Client: The target is aminoglycoside N(6')-acetyltransferase type 1: MRPARDHELGQVASLRWHWVHDQPYGGANLPNHDDYVTAAAAWARTHGDSHVAFVARSSGSAIGMAWLALLERVPAPDRMQRLNGDLQSCYVLREFRGRGVGSRLVAAVLQEARRRGCEHVTVHASPLSVPMYERAGFEHNPELLWSVTDGP

My starting nanobody is: QVQLQESGGGLVQAGGSLRVSCAASGRKLSSFSSAWFRQAPGKEREFLAAMAIAGDKFYGDSVRGRFTISRDYAKNSVDLQLDGLRPEDTAVYYCAASRSVDEPRRPERYAYWGQGTQVTVSS

In silico complex, binder last:
Amino acid sequence: MRPARDHELGQVASLRWHWVHDQPYGGANLPNHDDYVTAAAAWARTHGDSHVAFVARSSGSAIGMAWLALLERVPAPDRMQRLNGDLQSCYVLREFRGRGVGSRLVAAVLQEARRRGCEHVTVHASPLSVPMYERAGFEHNPELLWSVTDGP
Amino acid sequence: QVQLQESGGGLVQAGGSLRVSCAASGRKLSSFSSAWFRQAPGKEREFLAAMAIAGDKFYGDSVRGRFTISRDYAKNSVDLQLDGLRPEDTAVYYCAASRSVDEPRRPERYAYWGQGTQVTVSS
């Protein structure tokens, strides 16, 4: 499994649209799927240096996706090029869950992050997904802190 | 439960074009893979095209390059544009839907079916 190609970014975007609508706050009104997919695929084509998409397929159909975001870090005296990764979504269509597809997507993200020289990869996991990430080697690190920037 | 209703069939001359549409009610098609099949008298049901949930498209060999599947989320429909029609395209055209995307060419994979729309291509 490897990063999605440009012609696959529409399917990746559609899967992210479905990911949003599978959340507890998923909208009852979805009139903008095609507009979202067009815009998000176009965005992805121009952001390949900072965001890498992954797609999982079954019988030629895209059934899951994940994103790796890349963040450059301030150079150190002994290392001018420094990089971190952030796994920003991992979604598998409901009918394909429980078959290891999510774990394979996460493994592909981690392999790409290693190939690019990322020092760390982070994820903001839902409670239900935490065990999958732990099996993939993610650890709880008390030195990673989170601050909310949106007010009430 | 989703209910499917085809429309847009009719009589057309050879070489002509027609657009058949499949409207869904009861559920949003965004949650389904959709497909078009056809059946002529005395023939087995033939796969024409499928649109997977994430937008992957599949076409039968006999119609590749002539038929185009599309989906309209606002109208909750999946359409098939039929171009370059030939007399052998005469058949009842069926819309189908499934929550699964595995083996989209196989009619056994589809749980929901429309009643069909007749397409007739004259010489």

Numbering each chain sequentially, without an antibody scheme, how does it sit?

Consultant: All structures and binding changes here are computed predictions, not measurements. In CDR1, S30 lies against the target's helical W17 and H18, and framework Y73 meets target W17 and H33. CDR2 sets I53 against target H18 and L93, and A54, D56 and F58 across a patch including target Q11, L15, R57 and G60 to A62. CDR3 reaches target E95 and F96.

Client: The first round mutates the nanobody with K28R, A52L and A54T. K28 has no stable contact, A52 grazes target S61, and A54 rests on target Q11, L15 and A62. Does binding survive intact?

Consultant: No, predicted binding weakens sharply, and no reliable pose emerges. Larger side chains at 52 and 54 may crowd the target, but no single mutation can be blamed.

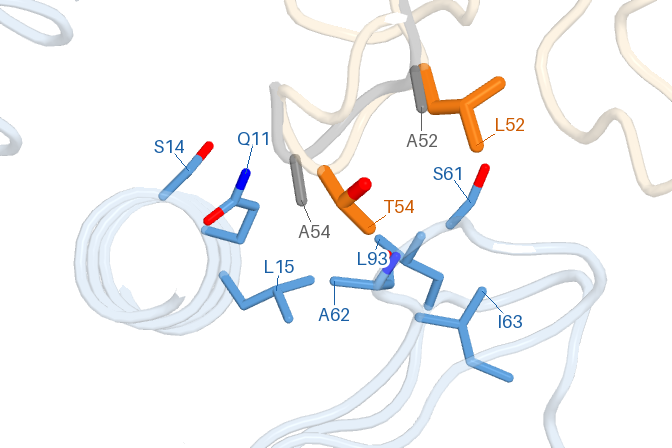
A54T and A52L overlaid on the earlier pose near target Q11, L15 and S61, with old side chains gray, new ones orange and target residues blue. Here and below, any dashes link polar atoms that lie close in one sampled model; only those that persist from model to model count as bonds in the text.

Client: Is A54Y with V101G an upgrade? A54 has those same contacts, and V101 in CDR3 leans on target S61 and F96.

Consultant: No, a large predicted downgrade, with the placement uncertain. Tyrosine may not fit where alanine does, while glycine gives up a hydrophobic side chain and may loosen the loop.

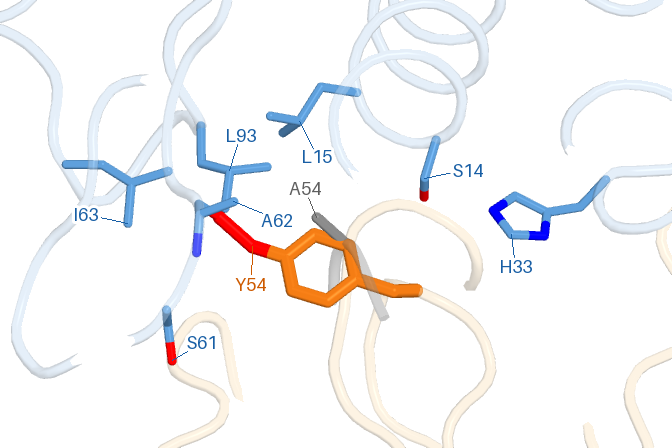
A54Y with target S14, L15 and A62.

Client: G55 in CDR2 just brushes target Q11. R99 in CDR3 forms a salt bridge with target E95 but lies near the positive target R94. Determine whether binding rises after G55F and R99Y.

Consultant: No, it is predicted to fall steeply, leaving no dependable pose. Glycine permits backbone turns that phenylalanine resists, so CDR2 may be distorted, though the tyrosine could also be responsible.

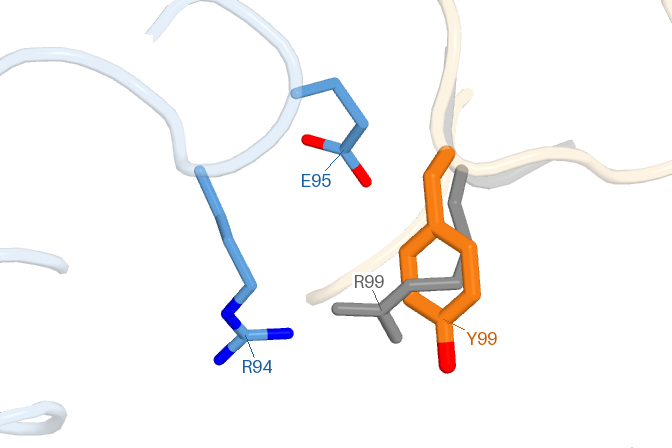
R99Y with target R94 and E95.

Client: How would pairing A54T with R99Y change the interaction? They replace the alanine on target Q11, L15 and A62 and the arginine bridging to target E95.

Consultant: It would weaken it greatly, in the predictions, with no convincing docking. Both mutations appear in earlier setbacks, but neither is seen alone, so either or both may matter.

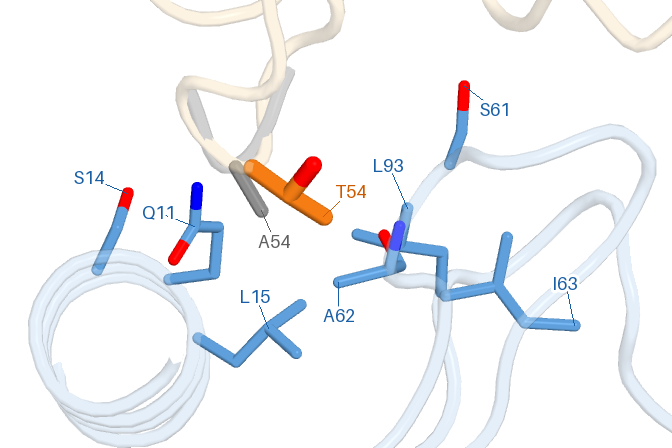
A54T overlaid on the earlier pose near target Q11, L15 and A62.

Client: S33 in CDR1 and R105 in CDR3 make no lasting target contact. Does binding survive S33A and R105Y intact?

Consultant: No, it is expected to weaken. Neither new residue engages the target, yet A54 loses target Q11, and R99 moves away from target R94. The loops may shift indirectly, but the contacts don't clearly explain the decline.

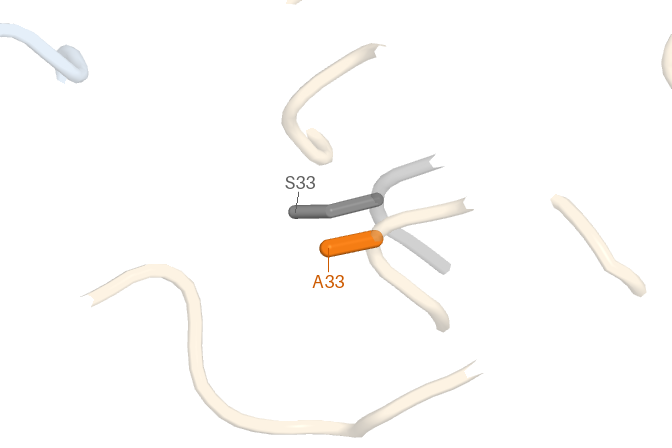
S33A, with no target residue near enough to draw.

Client: Is the combination of S30T, F58L and R99Q an upgrade? S30 touches target W17 and has a backbone hydrogen bond with target H18, F58 covers target G60 and S61, and R99 pairs with target E95.

Consultant: No, a severe computed downgrade, without a trustworthy pose. All three parts of the interface change together, so the cause is unresolved.

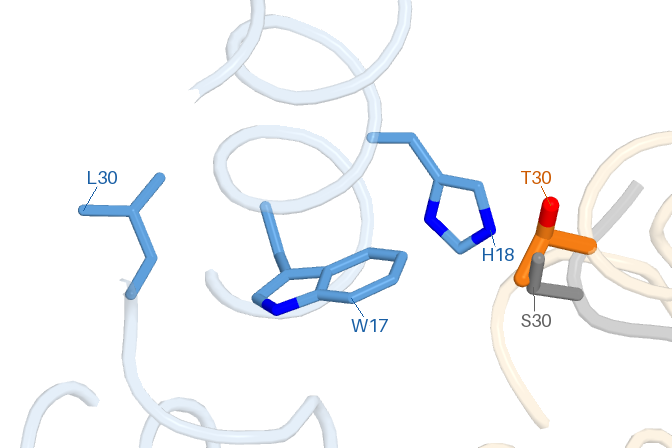
S30T with target W17 and H18.

Client: Take those same residues, on target W17 and H18, G60 and S61, and E95. Determine whether binding rises after S30Y, F58H and R99E.

Consultant: Yes, predicted binding rises, and this becomes the parent sequence. Y30 keeps the serine's contacts, and H58 stays on target G60 while hydrogen bonding to target S61. E99 hardly reaches target E95, and A54 loses target A62. The salt bridge therefore looks dispensable, and its loss alone is unlikely to explain the earlier setbacks. Glutamate may suit nearby target R94, but credit can't be divided.

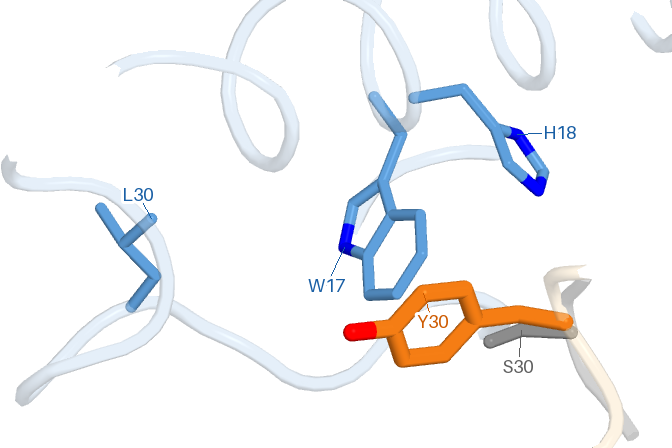
S30Y with target W17 and H18.

Client: Y30 now contacts target W17 and H18, and I53 sits against target H18 and L93. How would Y30R with I53V change the interaction?

Consultant: It would weaken it, as modelled. R30 lies against target W17 and H18, and V53 keeps both partners. CDR3 rearranges: E99 gains a salt bridge to target R94, S100 meets target E95 and D102 gains a backbone hydrogen bond with target S59, but V101 leaves target S61 and F96. That lost packing may outweigh the polar gains.

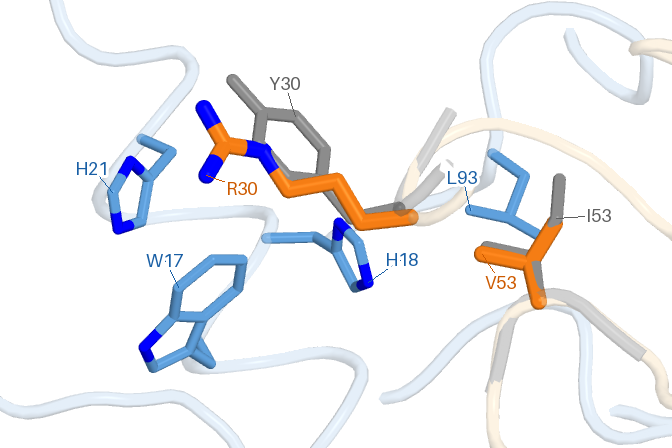
Y30R and I53V with target W17, H18 and L93.

Client: S31 in CDR1 has no regular contact. D102 in CDR3 hydrogen bonds to target S58 and S59, touches target F96 and lies near the negative target E95. Does binding survive S31D and D102A intact?

Consultant: Yes, and it is predicted to improve, so both join the parent sequence. D31 only skims target H18, and A102 only skims target E95. Removing repulsion between two acids may be worth more than the lost hydrogen bonds, although D31 could contribute.

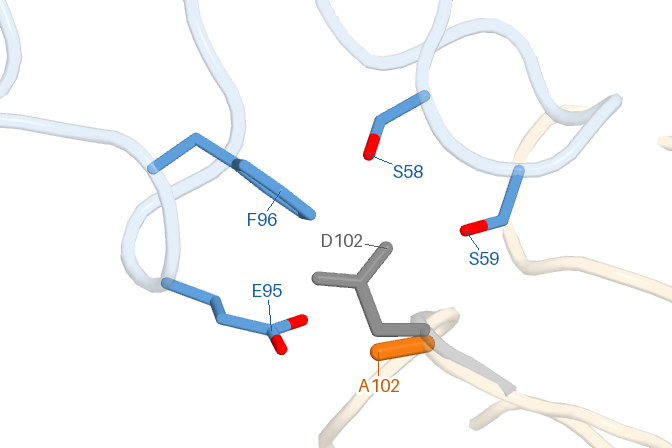
D102A with target S58, S59, E95 and F96.

Client: In this parent sequence, Y30 keeps its backbone bond with target H18, rests on target H33 and hydrogen bonds to target D34. H58 touches target G60 and hydrogen bonds to target S61. Is Y30V with H58F an upgrade?

Consultant: Yes, a predicted upgrade, and both carry forward. V30 nestles against target W17 and H33 with the backbone bond intact, and the restored F58 covers target G60. Both side-chain hydrogen bonds disappear, so compact nonpolar contact with the target's rings may count for more. The gain belongs to the pair.

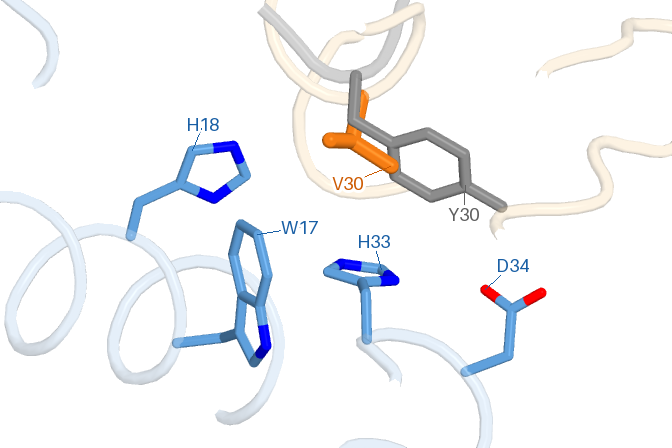
Y30V with target W17, H18, H33 and D34.

Client: A54 now touches target Q11 and L15, and F58 touches target G60. Determine whether binding rises after A54H and F58N.

Consultant: No, computed binding falls a long way, and the pose becomes unreliable. Histidine again adds bulk at 54, where room may be scarce, while asparagine removes the ring at 58.

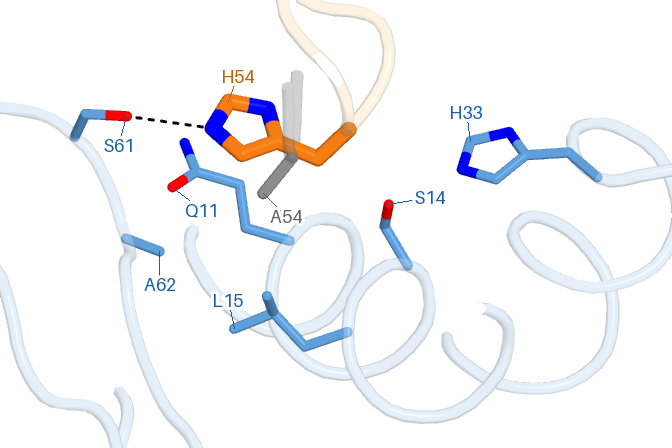
A54H with target Q11, L15 and A62.

Client: How would F58L with V101L change the interaction? F58 lies on target G60, while V101 meets target S61 and F96 and has a backbone hydrogen bond with target E95.

Consultant: It likely wouldn't change it, by prediction, so the parent sequence stays. L58 makes no consistent contact, and L101 loses target S61 but holds target E95 and F96. The ring at 58 seems optional here, and leucine apparently does valine's main job.

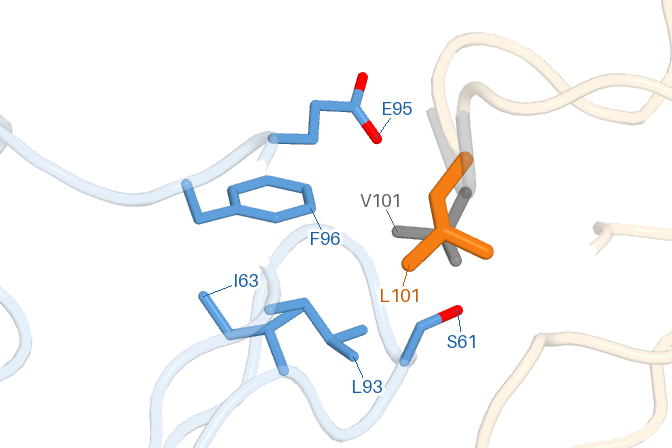
V101L with target S61, E95 and F96.

Client: D56 forms a salt bridge with target R57, hydrogen bonds to target Q11 and the backbone of target A62, and touches target S61. F58 is on target G60. Does binding survive D56L and F58N intact?

Consultant: No, expected binding weakens drastically, with no credible pose. Leucine can make none of those polar bonds, making it the likelier cause, though F58N also appears in an earlier large drop.

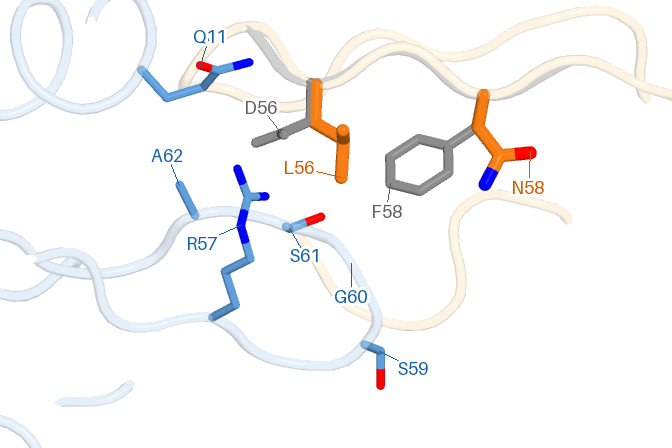
D56L and F58N overlaid on the earlier pose near target Q11, R57, G60 and A62.

Client: Is D31S with A54L an upgrade? D31 makes only glancing contact with target H18, and A54 sits on target Q11 and L15.

Consultant: No, a major predicted downgrade, with no settled placement. Earlier designs dock with S31, so suspicion falls on leucine being too large at 54.

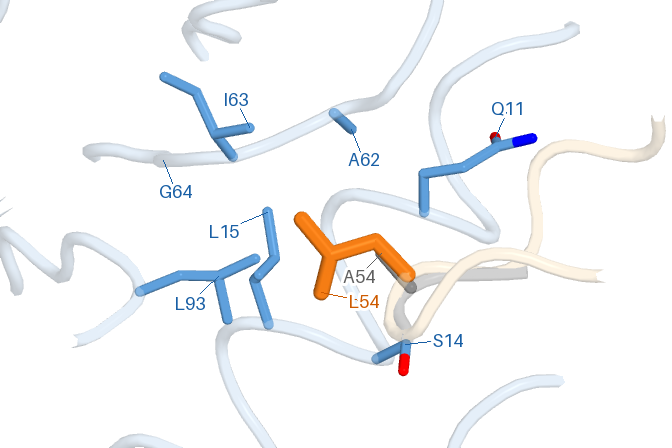
A54L overlaid on the earlier pose near target Q11, L15 and A62.

Client: V30 lies against target W17 and H33, with its backbone bond to target H18, and A52 grazes target S61. Determine whether binding rises after V30I and A52S.

Consultant: No, it stays about flat in the predictions, and neither is kept. Both new residues reproduce the old contacts, so these small additions seem to fit without offering anything.

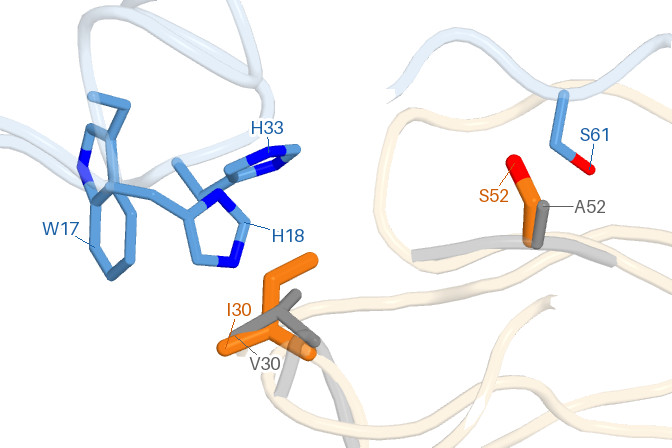
V30I and A52S with target W17, H18, H33 and S61.

Client: How would I53M with A54L change the interaction? I53 now rests on target L93, and A54 on target Q11 and L15.

Consultant: It would be expected to weaken it greatly, and no pose is dependable. Flexible methionine may pack less snugly, but crowding at 54 would also fit every other replacement there.

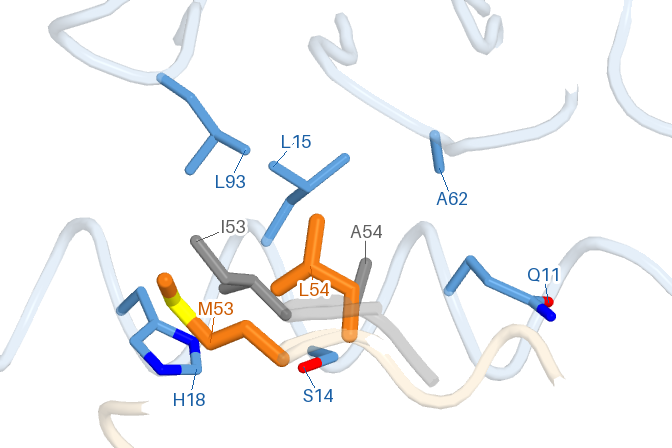
A54L and I53M overlaid on the earlier pose near target Q11, L15 and L93.

Client: Which design comes out best overall?

Consultant: The parent sequence from round ten, which differs from the start by S30V, S31D, R99E and D102A. It is predicted to bind far better, with a confidently modelled interface: QVQLQESGGGLVQAGGSLRVSCAASGRKLVDFSSAWFRQAPGKEREFLAAMAIAGDKFYGDSVRGRFTISRDYAKNSVDLQLDGLRPEDTAVYYCAASESVAEPRRPERYAYWGQGTQVTVSS

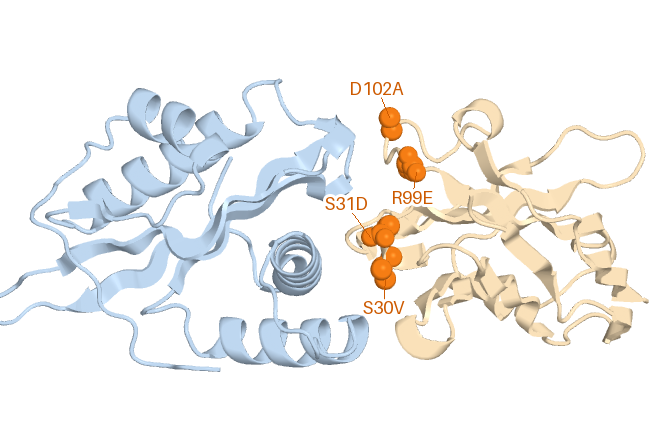
The whole final complex, with the target pale blue, the binder pale orange and side chains that differ from the start as orange spheres.

Client: What does this target want from a binder?

Consultant: The predictions favor a small alanine at binder position 54, against target Q11 and L15, and an aspartate at 56 to bond with target Q11, R57 and A62. They favor valine or isoleucine at 30, against target W17 and H33, with Y73 alongside, and isoleucine at 53 on target L93. In CDR3, they favor valine or leucine at 101 on target F96, with S100 and the backbone of 101 hydrogen bonding to target E95. Position 58 is more permissive, appearing with phenylalanine, histidine or leucine in well-placed designs.

They also lean toward glutamate at 99, aspartate at 31 and an uncharged residue at 102, near target E95. They argue against enlarging 54, replacing G55, removing the acid at 56 or giving up the packing at 101. Every round changes more than one residue, so each preference remains an inference.